The target is the hydrogenase maturation factor HypA from Pseudomonadota.

Target sequence: MSLTEGVVRILEDQAAEHGFTRVKTVWLEIGELSTVVPESMEFCFDAVARGNPLTEGAKLEIIRVPGTAWCMDCSKSVHVTSRVDLCPDCGGAKLAVTTGEEMRIKEMEVE

Starting antibody Fv, with heavy (H:) and light (L:) chains each numbered sequentially: VH: QITLKESGPTLVKPTQTLTLTCTFSGFKFRLFLGDSSWIRQPPGKALEWLALIYFDDDKKNNPSLKSRLTVTKDTSKNQVVLTMTNMDPVDTATYYCARDRPKDRKEYWGQGTLVTVSS VL: DIQMTQSPSSLSTSVGDRVTITCRASQGIKNFLAWYQQKPGKAPKLLIYETSKLASGVASRFSGSGSGTDFTFTISSLQPEDVATYFCQQKDYYGYTFGQGTKLEIK

Structure prediction before any mutation:
């Protein structure tokens, strides 16, 4: 709920700044390591968008971003599927996440 | 049709700062609301990704060049600007701006601009 | 950093022939591999993304396959307009590395 309301607030701010009056489609990047559940986001967006002249009828499209991290023990990038993963190559725990934590607007189509 | 065009100097001296502008056109609304990337290609060599600026102004730079690169945008002018400091002859390349569009399952690239770094 | 190695570096063949180009990643990149076509003096054109998916407007004679570290790009029947340099790119790891390219010519 609050994350979806946050997206709509960003759309409202962008509309005020750039002068558009309707949102047709929003493409969101949601990282694999994010705590956001895409299906819940889609459902809540439909609900929050209804009744707002800016977002009525707008589509939300989800783009998944793979999780990657730098392994300090291996000195290389590796894939991770959760923040608590160990390095798949060496089993070490010293990972610095580099991608997969995103929740951002990639693009919007407006009128 | 969406088009991208790079503009800026074609000759730069060593140690100078390069500034390139990418201008976007062909939108239904005259306003670009998405992300874009900069890529370069030295003559006869591989493409090298340089930087990405997101719609929300978040940025990613190629780690090997991170301290030299700045990317900014001016949405009202439909422009993205690359600044690269301390230019060297090895930075001679054709510089491209590009973006993918999820809707189109397609990438859009500018025609490229050759930047030569020499005295 | 992830290195992308293409084979061969150049290839000369006849119209109608099947063309195969390979790309090897220095570590696994799942299916996050793209193929580009670049003609002289032009920007690259995306042909294939996510290993095997055709970009919009790309002819069906182009295809891709592979996974992990080993990837293959195929032109089923070479056409005169396919003379170009072809590049792979990994889109999995930050840095988004390109291969060095394969120059394709017609005999």

Every structure and outcome here is a computational prediction, and none comes from a laboratory measurement.

Q: A design changes F to V at position H:29, D to W at H:35, Q to T at L:27 and Y to N at L:93. Originally, H:F29 grazes target V110 and E111, H:D35 forms a salt bridge with target K106, L:Q27 hydrogen-bonds to the backbone of target S77, and L:Y93 lies against target T68 and S77 to H79. What happens?

A: Predicted affinity falls sharply, so the start remains the incumbent, the best design so far. No reliable pose emerges, and no single mutation can be blamed.

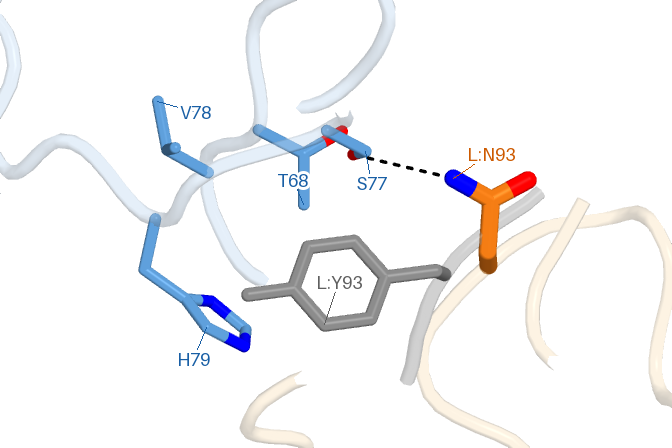
Y to N at position L:93, with the old side chain gray, the new one orange, and target T68, S77, V78 and H79 blue. Dashes in these pictures mark polar contacts in a single prediction; only those that persist from model to model count as bonds in the text.

Q: H:Y54 rests against target R104. What does Y to N at position H:54 do?

A: The design is predicted to bind far worse. Its pose is uncertain, but a short, neutral asparagine may offer arginine neither a ring to lie against nor an opposite charge.

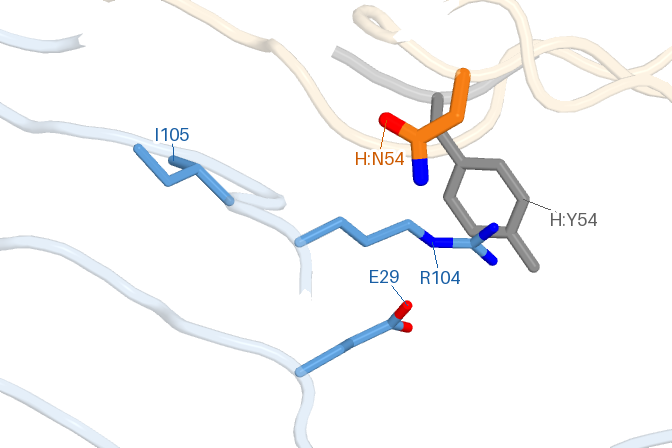
Y to N at position H:54, beside target E29, R104 and I105.

Q: H:L33 contacts target F20, M108 and V110 and pairs with the M108 backbone, while L:G28 skims target H79. How do L to M at position H:33 and G to K at L:28 fare?

A: Predicted affinity is about level, and the incumbent stays. H:M33 meets target Q14 and M108, and L:K28 remains peripheral. Methionine is plausibly an adequate hydrophobic substitute.

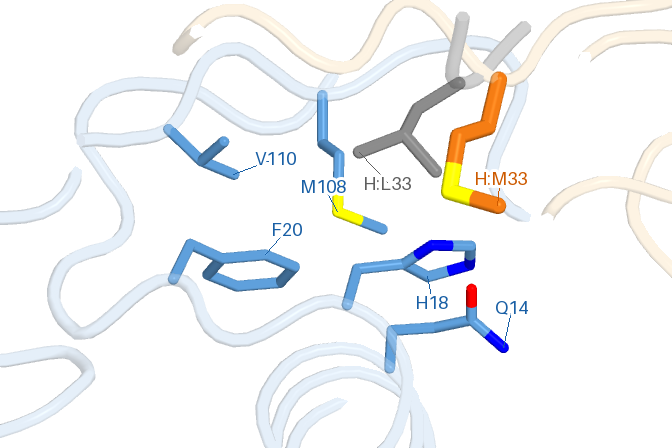
L to M at position H:33, near target Q14, F20, M108 and V110.

Q: What about F to N at position H:29, at the edge of target V110 and E111, with Y to Q at L:93, where tyrosine covers target T68 and S77 to H79?

A: Predicted affinity drops steeply, leaving no dependable pose. Both designs that replace these aromatic residues fare badly, suggesting that at least one ring matters, without showing which.

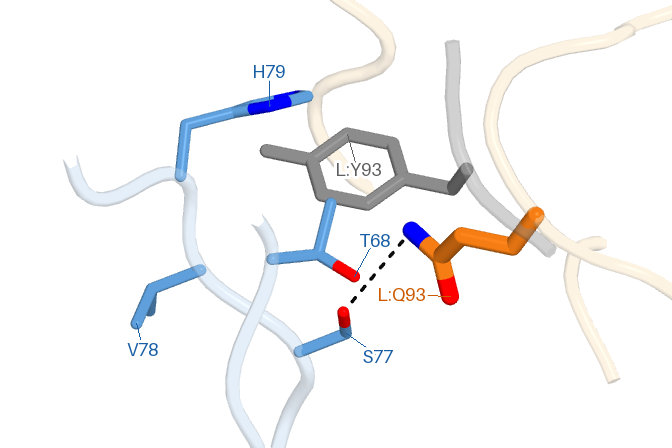
Y to Q at position L:93, with target T68, S77, V78 and H79.

Q: L:Q27 hydrogen-bonds to the backbone of target S77. What follows from Q to W at position L:27?

A: This design is predicted to bind worse. L:W27 finds no lasting contact, and L:Y93 leaves target T68, although H:R101 gains a salt bridge to target E109. The bulky ring probably cannot reproduce glutamine's flexible polar reach.

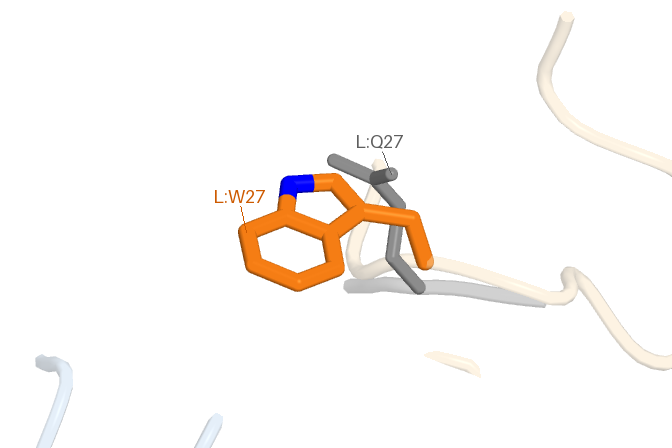
Q to W at position L:27, with the old binder superimposed on the new pose.

Q: In CDR-H3, H:P102 sits against target W27, I63 and K106. How does P to I at position H:102 compare?

A: Predicted affinity rises, making this the incumbent. H:I102 contacts target W27, K106 and E107, and the backbones of both H:I102 and H:K103 hydrogen-bond to target E107. Proline has no backbone NH, so supplying one may outweigh the salt bridges lost by H:D100 and H:R101.

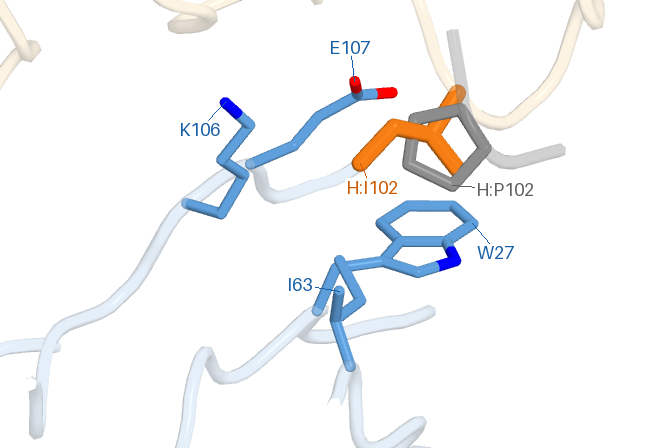
P to I at position H:102, among target W27, I63, K106 and E107.

Q: A design combines R to S at position H:30, L to V at H:31, I to L at H:102 and K to F at L:30. Beforehand, H:R30 and H:L31 brush target M108 to V110, H:I102 meets target W27, K106 and E107, and L:K30 touches target H79 and forms a salt bridge with target E32. What is the result?

A: Predicted binding hardly moves, and the incumbent is retained. H:S30 stays marginal and H:L102 keeps isoleucine's contacts. H:V31 settles against target H18, F20 and M108, and L:F30 against target P66 and H79. The added packing may offset the lost salt bridge.

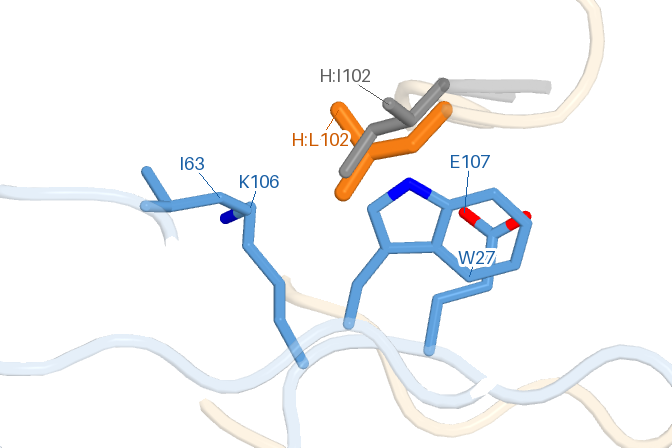
I to L at position H:102, with target W27, I63, K106 and E107.

Q: H:L31 grazes target M108 and E109, and L:D92 hydrogen-bonds to target H79. What comes of L to V at position H:31 with D to L at L:92?

A: The design is predicted to bind better, and both mutations carry forward. H:V31 makes only glancing contact, while L:L92 lies against target P66 and T68. H:K60 and L:Y93 gain hydrogen bonds to the target backbone at T98 and H79, respectively. Leucine plausibly suits the nonpolar proline ring, though this pair does not separate the contributions.

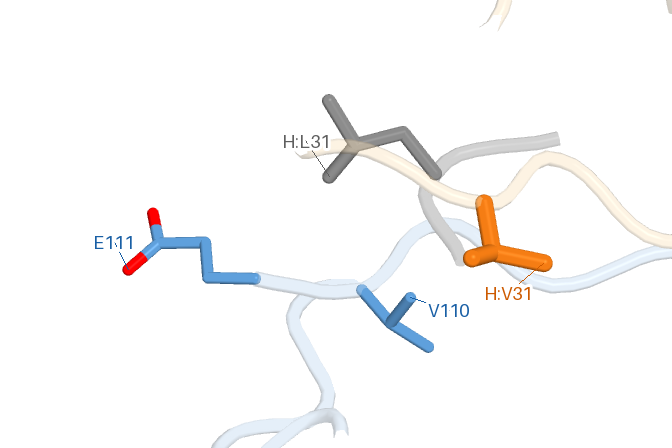
L to V at position H:31, near target V110 and E111.

Q: H:F55 contacts target Q14 and M108, and H:D58 forms a salt bridge with target R104. What do F to W at position H:55 and D to S at H:58 do?

A: Predicted affinity is much the same, so neither is kept. H:W55 reaches target I10 and hydrogen-bonds to the I105 backbone, while H:S58 hydrogen-bonds to target R104. The new interactions seem to balance the old.

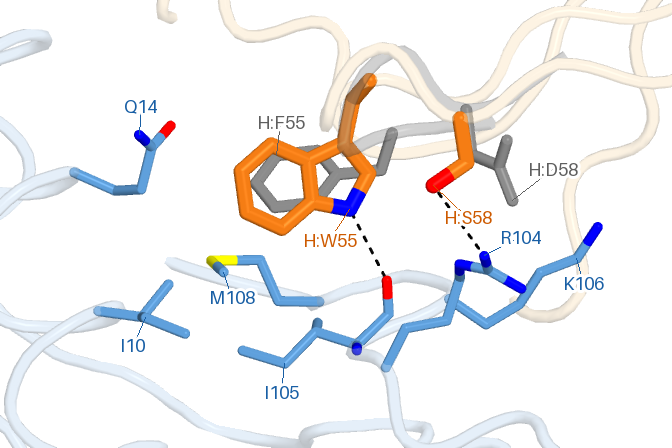
F to W at position H:55 and D to S at H:58, with target I10, Q14, R104, I105 and M108.

Q: H:F32 has no stable partner, while H:I102 touches target W27, K106 and E107. How do F to H at position H:32 and I to V at H:102 fare?

A: There is little change in predicted binding, and the incumbent stands. H:H32 meets target E107. H:V102 keeps isoleucine's contacts, including the backbone hydrogen bond, and adds target I63, so a smaller side chain appears sufficient.

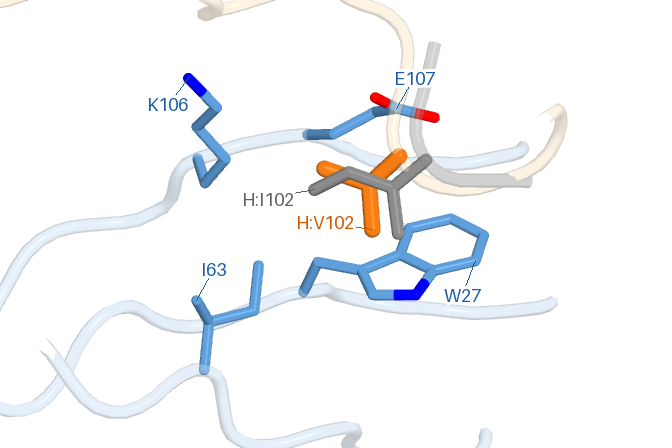
I to V at position H:102, beside target W27, I63, K106 and E107.

Q: L:L92 rests on target P66 and T68. What happens with L to N at position L:92?

A: Predicted affinity falls a long way. L:N92 hydrogen-bonds to target H79, as aspartate does in the start, but leucine's packing disappears, along with the bond from L:Y93 to the target H79 backbone. This single mutation suggests that nonpolar contact is worth more here than a side-chain hydrogen bond.

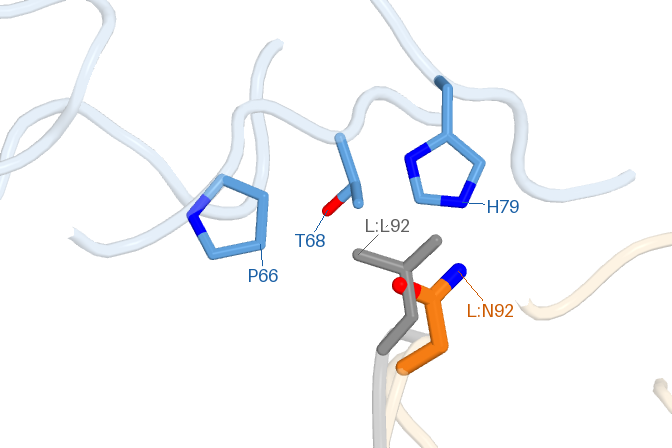
L to N at position L:92, with target P66, T68 and H79.

Q: What does I to A at position H:102 do, given that isoleucine lies against target W27, K106 and E107?

A: The design is predicted to bind about as well, and isoleucine stays. H:A102 retains those partners and the backbone hydrogen bond to target E107. Elsewhere, CDR-H1 gains backbone pairing while H:K103 loses contacts. Tolerance of leucine, valine and alanine suggests that the advantage over proline lies mainly in the backbone.

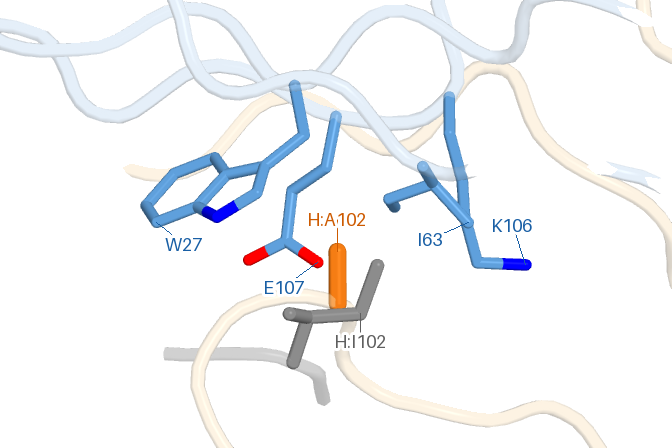
I to A at position H:102, among target W27, I63, K106 and E107.

Q: H:Y54 leans on target R104, and H:F55 on target Q14 and M108. What follows from Y to E at position H:54 with F to T at H:55?

A: Predicted affinity holds roughly steady, leaving the incumbent in place. H:E54 forms salt bridges with target R104 and K106, though it sits near the like-charged target E29. H:T55 touches target K106 and hydrogen-bonds to the I105 backbone. Charge pairing may compensate for the missing tyrosine in a way asparagine cannot, although threonine could also contribute.

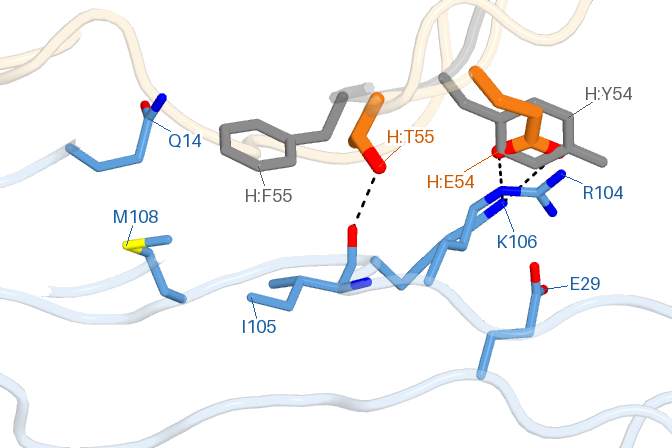
Y to E at position H:54 and F to T at H:55, with target E29, R104, I105 and K106.

Q: A design joins F to H at position H:32, R to Y at H:101, I to A at H:102 and G to P at L:95. H:F32 and L:G95 lack steady partners, H:R101 skims target E107, and H:I102 contacts target W27, K106 and E107. How does it compare?

A: Predicted affinity rises, and this becomes the incumbent. H:Y101 lies against target E107, H:A102 keeps its backbone hydrogen bond, H:H32 grazes target K106, and L:P95 has no lasting contact. H:F29 and H:V31 gain backbone pairing with target V110 and M108, while H:D35 loses its salt bridge. Alanine alone is neutral, so the gain probably needs at least one of the other mutations.

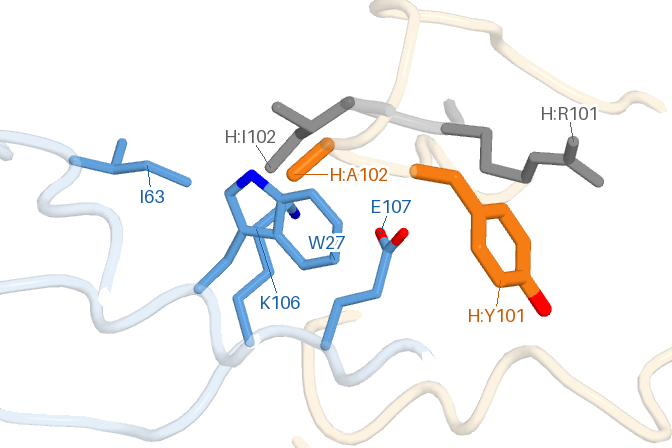
I to A at position H:102 and R to Y at H:101, near target W27, I63, K106 and E107.

Q: Consider R to W at position H:30, V to Y at H:31, Y to H at H:101 and Y to H at L:94. H:R30 forms a salt bridge with target E107, which H:Y101 also touches. H:V31 nestles among target H18, F20, M108 and V110, and L:Y94 covers target T98 and T99. What happens?

A: The design is predicted to bind worse and is set aside. H:Y31 preserves valine's contacts, but H:W30 trades the salt bridge for packing against target E109, and both histidines make only faint contact. Looser contact around target E107, T98 and T99 may explain the decline, even though H:D35 regains its salt bridge.

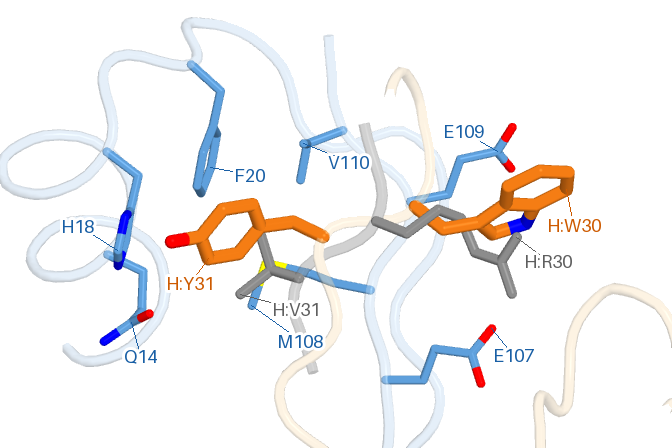
V to Y at position H:31 and R to W at H:30, with target H18, F20 and E107 to V110.

The best design overall is predicted to bind far better than the start. It carries L to V at position H:31, F to H at H:32, R to Y at H:101, P to A at H:102, D to L at L:92 and G to P at L:95.

Its sequence: VH: QITLKESGPTLVKPTQTLTLTCTFSGFKFRVHLGDSSWIRQPPGKALEWLALIYFDDDKKNNPSLKSRLTVTKDTSKNQVVLTMTNMDPVDTATYYCARDYAKDRKEYWGQGTLVTVSS VL: DIQMTQSPSSLSTSVGDRVTITCRASQGIKNFLAWYQQKPGKAPKLLIYETSKLASGVASRFSGSGSGTDFTFTISSLQPEDVATYFCQQKLYYPYTFGQGTKLEIK

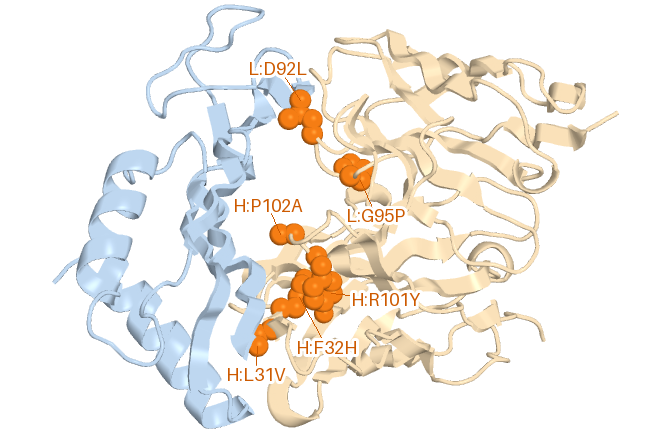
The whole final complex, with the target pale blue, the binder pale orange and side chains that differ from the start as orange spheres.

Against HypA, the predictions favor backbone hydrogen bonding along the target strand from K106 to V110, supplied by CDR-H1 and by H:102 and H:103. Position H:102 accepts small or branched aliphatic residues, while hydrophobic side chains at H:31 and H:33 cover the area around target M108. Complementary charges surround this core: H:D56 and H:D58 meet target R104, H:D100 meets target K106, and H:R30 and H:K103 meet target E107 and E109. On the light chain, the models favor leucine at L:92 against target P66 and T68, tyrosines at L:93 and L:94, and glutamine at L:27.

The predictions argue against proline at H:102, asparagine at H:54 or L:92, and tryptophan at L:27. They also disfavor replacing the aromatic residues at H:29 and L:93 together.